Much of this site on ribosome-binding factor A from Bacteroidota is greasy, with aliphatic and aromatic side chains exposed on helices and strands, yet charged residues lie among them. A nanobody has to cover the hydrocarbon without stranding a charge away from water.

The target sequence is: MDSVRQQKVSALIKRELATIFLDVAKSKLGGAFITVTQVRVTSDMSLARVYLSLFVKGEKEELLNQVKEIKGYIRGVLGKRLAKDLRKIPDLQFYIDDSLDYAAEIDRLLK

The starting nanobody is: QVQLVESGGGLVQPGRSLRLSCAASGYSISFLLMAWYRQAPGKQRELVASIFPDGSAAYADSVKGRFTISRDNGKNTVYLQMNSLKPEDTAVYYCNVLFFDYWGQGTQVTVSS

Predicted structure:
């Protein structure tokens, strides 16, 4: 029961976060391409773990710190967009996902 | 709020050319990996071409040498120049941010005698 609800909430959060990062990439994050690769919500819905692939020229850890600094803004926007779906929004924690090789994945999709 | 609008499709004879456009609104494409996909009737959507922020591009084998992806960041627009069109290029063409899971209506390209 909770795993189905967890999957639905994770999918909603993943979808909305993708668009939020498009909105803020230039204005708040210095021009970065961010892919949300996975969202995992705890069974009590108190926390969402958000995994990010970061395509940047500079240090990925610095970009991750910038994302953390605007977490309140991101969570506020997320809450407004999901108000019809969720009574309250989980807290967010962000992690780097280094497993995505953009060039390799593009080559795979072009076959 | 974030939107991509494809245009430039049509009915053309084999061997002719078309230029597709993809105008983005609500965000800047200048730092993004952009792509063209296509979906033929009865087939799954496939990646056709992609372009990195620095302008480097990659293409499916079936379109190499015939199609060119380009971008104009000042106009917030991505293009697909399609030359030497073949009947097998018939599809709905979609533009998107790479790995983004929202799709517009696309633009129909029909290559037929």
């Amino acid at each position: 029961m909770d795993s189905v609800r967890q999957q639905k909430v994770s999918a909603l959060i993943k979808r909305e976060l993708a668009t939020i990062f498009l909105d803020v990439a230039k204005s708040k994050l210095g021009g970065a391409f961010i892919t949300v690769t996975q969202v995992r919500v705890t069974s009590d819905m108190s926390l969402a773990r958000v995994y990010l692939s970061l395509f940047v020229k500079g240090e990925k850890e610095e970009l991750l710190n910038q994302v953390k600094e605007i977490k309140g803004y991101i969570r506020g926007v997320l809450g407004k967009r999901l108000a019809k779906d969720l009574r309250k929004i989980p807290d967010l924690q962000f992690y780097i996902d280094d497993s995505l090789d953009y060039a390799a994945e593009i080559d795979r999709l072009l076959k | 709020q974030v939107q991509l609008v494809e245009s430039g499709g049509g009915l053309v004879q084999p061997g002719r050319s078309l230029r597709l456009s993809c105008a983005a609104s609500g965000y800047s494409i200048s730092f993004l990996l952009m792509a063209w996909y296509r979906q033929a009737p009865g087939k799954q959507r496939e990646l056709v071409a992609s372009i990195f922020p620095d302008g480097s591009a990659a293409y499916a084998d079936s379109v190499k040498g015939r199609f060119t992806i380009s971008r104009d960041n000042g106009k917030n627009t991505v293009y697909l120049q399609m030359n030497s069109l073949k009947p097998e290029d018939t599809a709905v063409y979609y533009c998107n941010v790479l790995f983004f899971d929202y799709w517009g209506q696309g633009t129909q390209v029909t290559v037929s005698s």

Residues are numbered sequentially along each chain, not by an antibody scheme. All structures and effects here come from a model's assessment of the interface, not from measurement.

## Position 58

What does A58K do in the binder's CDR2? It brings a predicted gain and becomes the running best. Alanine only grazes the target's I106 and L110, whereas lysine lies against A103, I106 and D107 and forms a salt bridge with D107. A hydrocarbon stem with a charged tip seems well suited to this mixed patch.

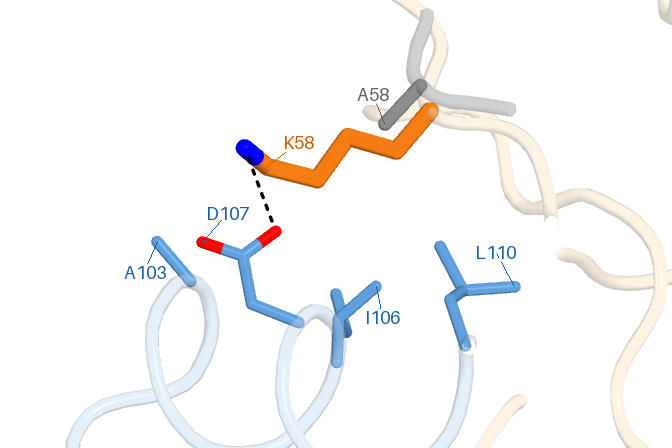
A58K beside target A103, I106, D107 and L110, with the old side chain gray, the new one orange and the target blue. In every panel, a dashed line is a polar contact in that particular model; some don't hold up in repeat predictions, and the text doesn't count them.

## Positions 28, 31 and 100

How does a mutant with S28T, F31S and F100Y fare? It shows a predicted loss. Threonine reaches the target's K26, and tyrosine adds T19 to the contacts with A18 and L22. Serine hydrogen-bonds to the backbone of target G31 but gives up the ring's packing on K26 and A32, a possible cost.

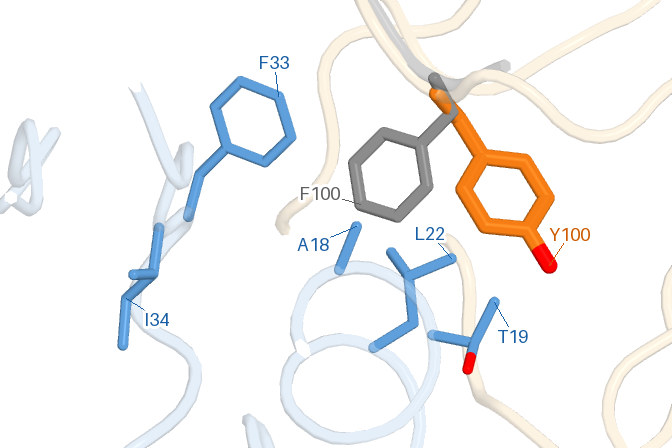
F100Y with target A18, T19 and L22.

## Position 59

Does Y59K matter? It is predicted to be harmless, with no advantage, so tyrosine stays. Both side chains merely brush the target's L110, which probably leaves little to win or lose.

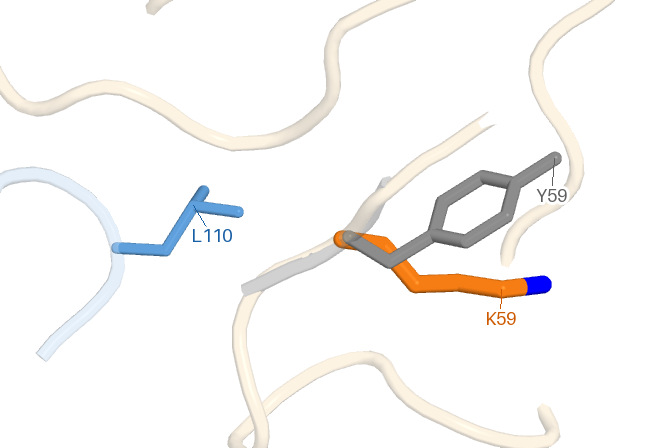
Y59K near target L110.

## Positions 28, 99 and 102

What follows from S28G, F99R and Y102H? A large predicted loss follows, and the model cannot place the binder reliably. In the running best, binder F99 rests against target T35, L100, Y102 and E105, while binder Y102 lies on R15 and T19 and hydrogen-bonds to E16. Disturbing both aromatics may be too much, though their effects cannot be separated.

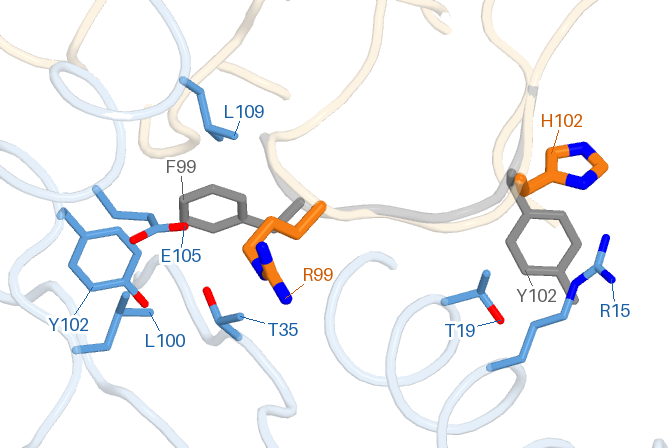
F99R and Y102H laid onto the earlier pose, with target R15, T19, T35, L100, Y102 and E105.

## Positions 52, 98 and 99

Can the binder take F52L, L98Y and F99V together? The combination is predicted to be very harmful, leaving no trustworthy pose. It shrinks the ring that covers target F55, A103 and I106, shrinks the ring at 99, and enlarges the leucine against I106. All remain largely hydrophobic, so shape probably matters too.

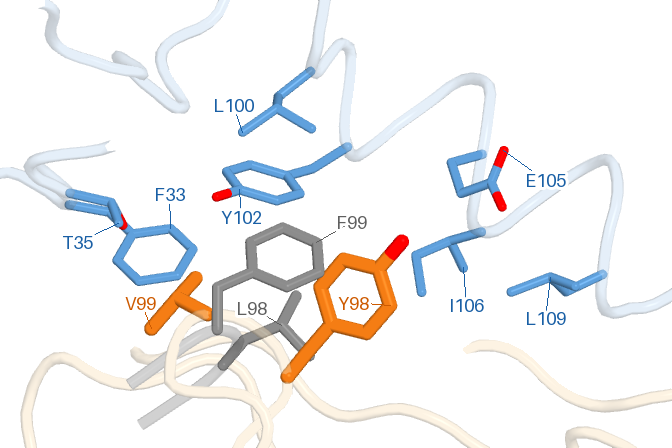
F99V and L98Y with target T35, L100, Y102 and I106.

## Positions 31 and 100

What about F31L with F100M? The result is a predicted loss. Methionine keeps target A18 and L22 and adds T19, and binder Y102 gains a hydrogen bond to R15. Leucine, however, holds only target G31, releasing K26 and A32 as serine did, which hints that this loop favors a broad ring.

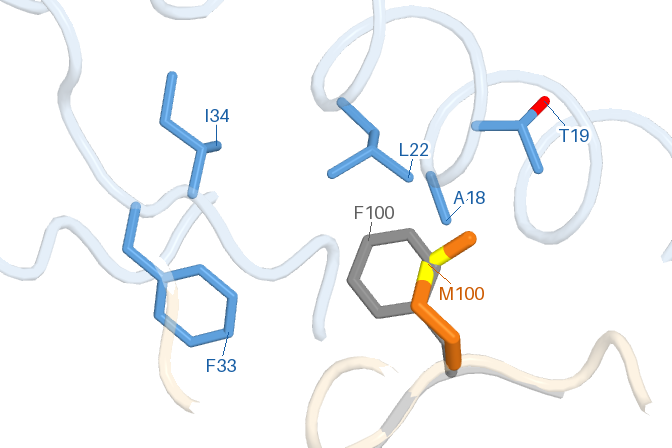
F100M with target A18, T19 and L22.

## Positions 50 and 102

How do S50V and Y102E compare with the running best? They are predicted to be harmful. Valine meets target I106 just as serine does. Glutamate hardly reaches R15, despite the opposite charge, and loses tyrosine's T19 contact and E16 hydrogen bond. Binder K58 also slips off A103 and I106, so the cost may be spread out.

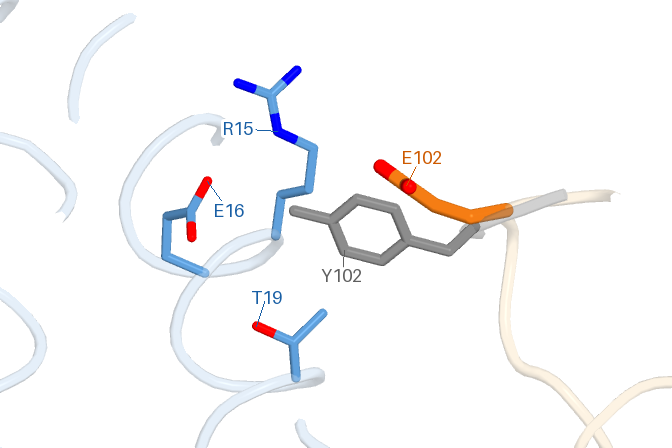
Y102E with target R15, E16 and T19.

## Positions 33 and 59

What happens with L33R and Y59F? The predicted loss is large, and the binder's placement becomes uncertain. Position 59 is peripheral, but binder L33 sits among the target's F33, F55 and Y102. Burying a charge in that aromatic cluster is the likelier problem.

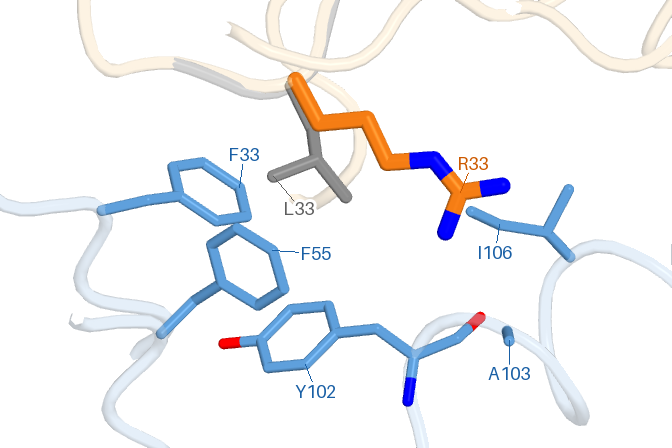
L33R laid onto the earlier pose, with target F33, F55 and Y102.

## Positions 31 and 50

Where do F31P and S50Y lead? They lead to a large predicted loss, without a dependable pose. Proline removes the ring on target K26, G31 and A32 and constrains the backbone, while tyrosine may crowd I106. Either could be responsible.

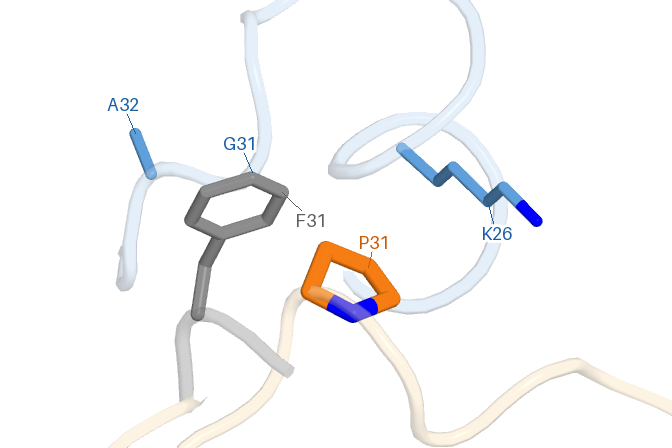
F31P with target K26, G31 and A32.

## Positions 26, 27 and 33

What is the effect of G26S, Y27F and L33I? This mutant is predicted to be helpful, and all three replacements enter the running best. Position 26 still skims target D23, 27 still lies on L22, and 33 still meets F33, F55 and Y102. These unchanged contacts do not explain the gain.

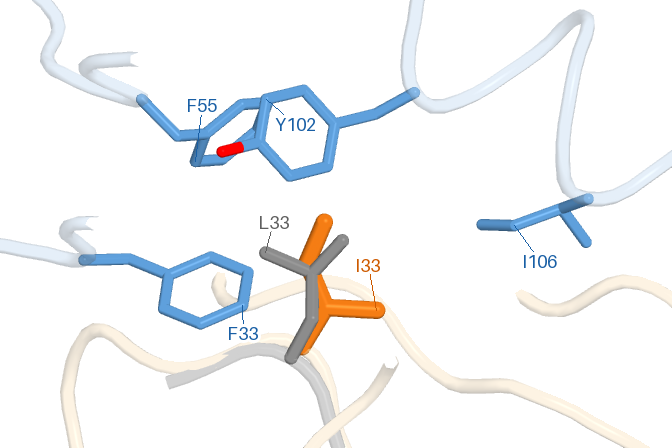
L33I with target F33, F55 and Y102.

## Positions 28 and 100

And S28E with F100L? The pair gives a predicted gain and is carried forward. Serine scarcely meets target K26, but glutamate packs against it and forms a salt bridge. Leucine keeps phenylalanine's contacts with A18 and L22. The new charge pair is a plausible cause, though neither replacement is tested alone.

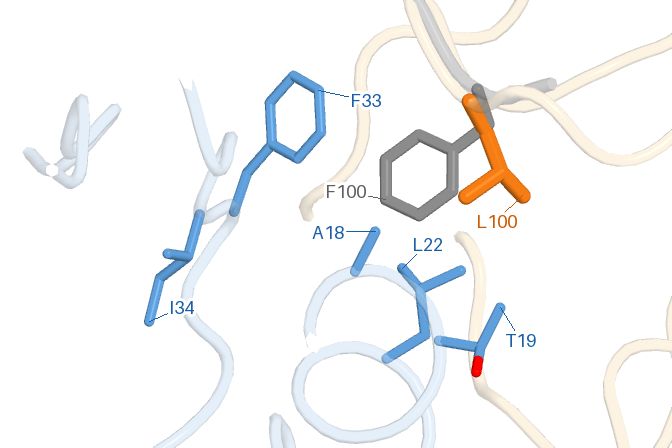
F100L with target A18, T19 and L22.

## Positions 28, 33 and 98

What comes of E28S, I33L and L98P? A large predicted loss results, with no reliable binding pose. The first two restore starting residues compatible with a pose, although the bridge to target K26 goes. Suspicion therefore falls on proline, which replaces the leucine against I106 and may distort CDR3.

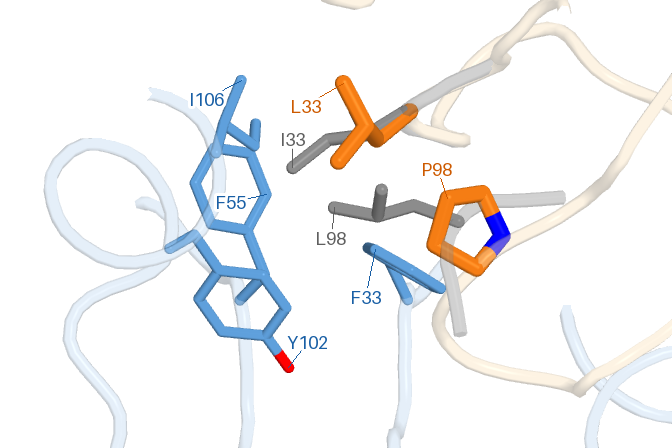
I33L and L98P laid onto the earlier pose, with target F33, F55, Y102 and I106.

## Positions 32, 53 and 100

Do L32Y, P53L and L100N suit the site? Together they are predicted to be harmful. Tyrosine keeps target L22 and F33, but leucine at 53 loses proline's contact with F55. Asparagine hydrogen-bonds to the backbone of A18 while leaving L22. New contacts elsewhere, with target D23 and L110, apparently fail to repay the lost hydrophobic packing.

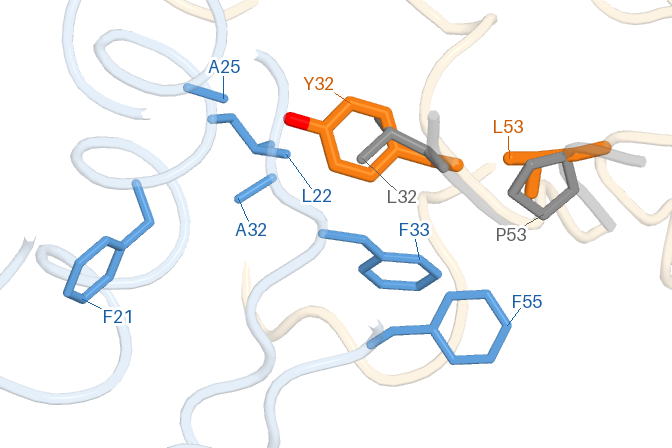
L32Y and P53L with target L22, F33 and F55.

## Positions 31, 53 and 98

How does the model treat F31Y, P53L and L98R? It returns a large predicted loss and no convincing pose. P53L allowed a pose in the previous mutant, so the hydroxyl added near target A25 and G31, or the charge placed against I106, may contribute.

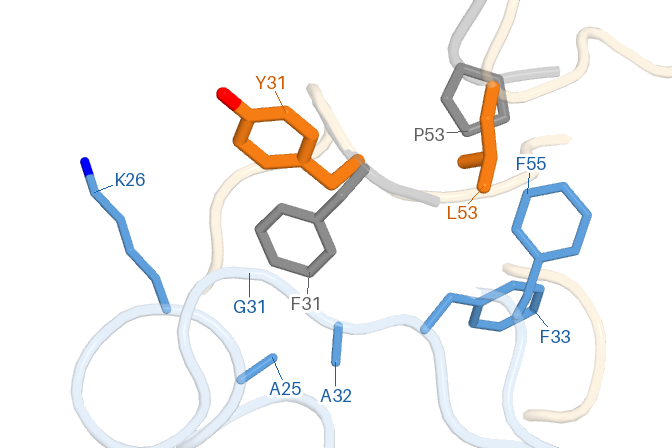
F31Y and P53L laid onto the earlier pose, with target A25, K26, G31, A32 and F55.

## Position 98

What does L98N do alone? It is predicted to be very harmful. Asparagine leaves target I106 for F33, while binder F31 loses A25 and A32 and binder I33 loses F55. Leucine thus appears to support the wider interface, consistent with the losses in mutants carrying tyrosine, proline or arginine here.

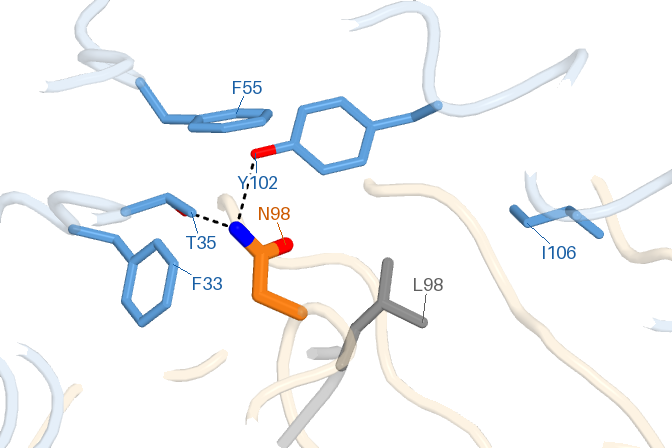
L98N with target F33, F55 and I106.

## Positions 27, 31 and 58

What do F27K, F31I and K58H bring? They bring a large predicted loss. Lysine at 27 trades target L22 for D23, isoleucine loses A32, and histidine keeps I106 but gives up A103 and the D107 salt bridge. Several parts of the interface change at once, so no single cause stands out.

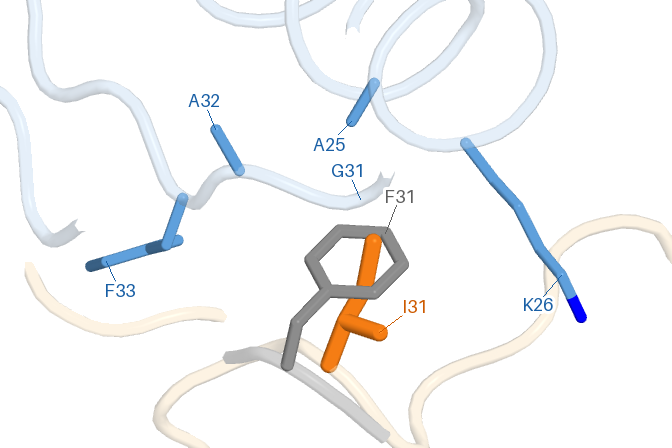
F31I with target A25, K26, G31 and A32.

## What the target wants

The best design carries G26S, Y27F, S28E, L33I, A58K and F100L, a large predicted gain over the start, with a confidently modelled interface.

Its sequence is: QVQLVESGGGLVQPGRSLRLSCAASSFEISFLIMAWYRQAPGKQRELVASIFPDGSAKYADSVKGRFTISRDNGKNTVYLQMNSLKPEDTAVYYCNVLFLDYWGQGTQVTVSS

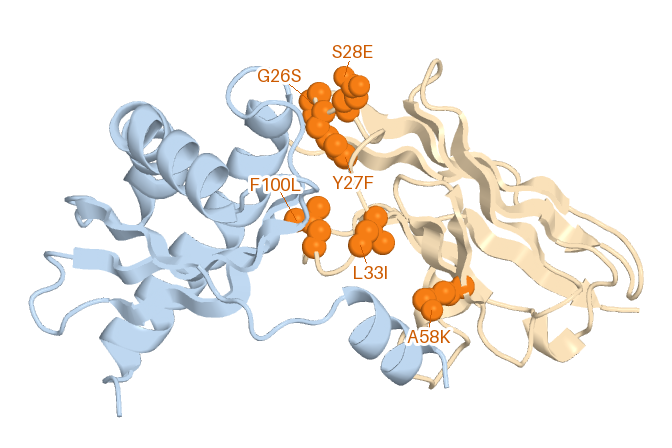
The final complex, with the target pale blue, the binder pale orange and side chains that differ from the start as orange spheres.

The predictions favor a close-fitting hydrophobic center. The clearest case is binder L98 against target I106. Mutants with several replacements also suggest an aliphatic residue at 33 for the target's aromatic cluster, nonpolar side chains at 27 and 100 over L22, and keeping the binder's F31, F52, P53, F99 and Y102.

Charges are favored where they reach a partner: lysine at 58 for target D107 and, less certainly, glutamate at 28 for K26. Position 59 appears tolerant. The predictions argue against charges in the hydrophobic center, new prolines at contact positions, and trading nonpolar packing for a hydrogen bond.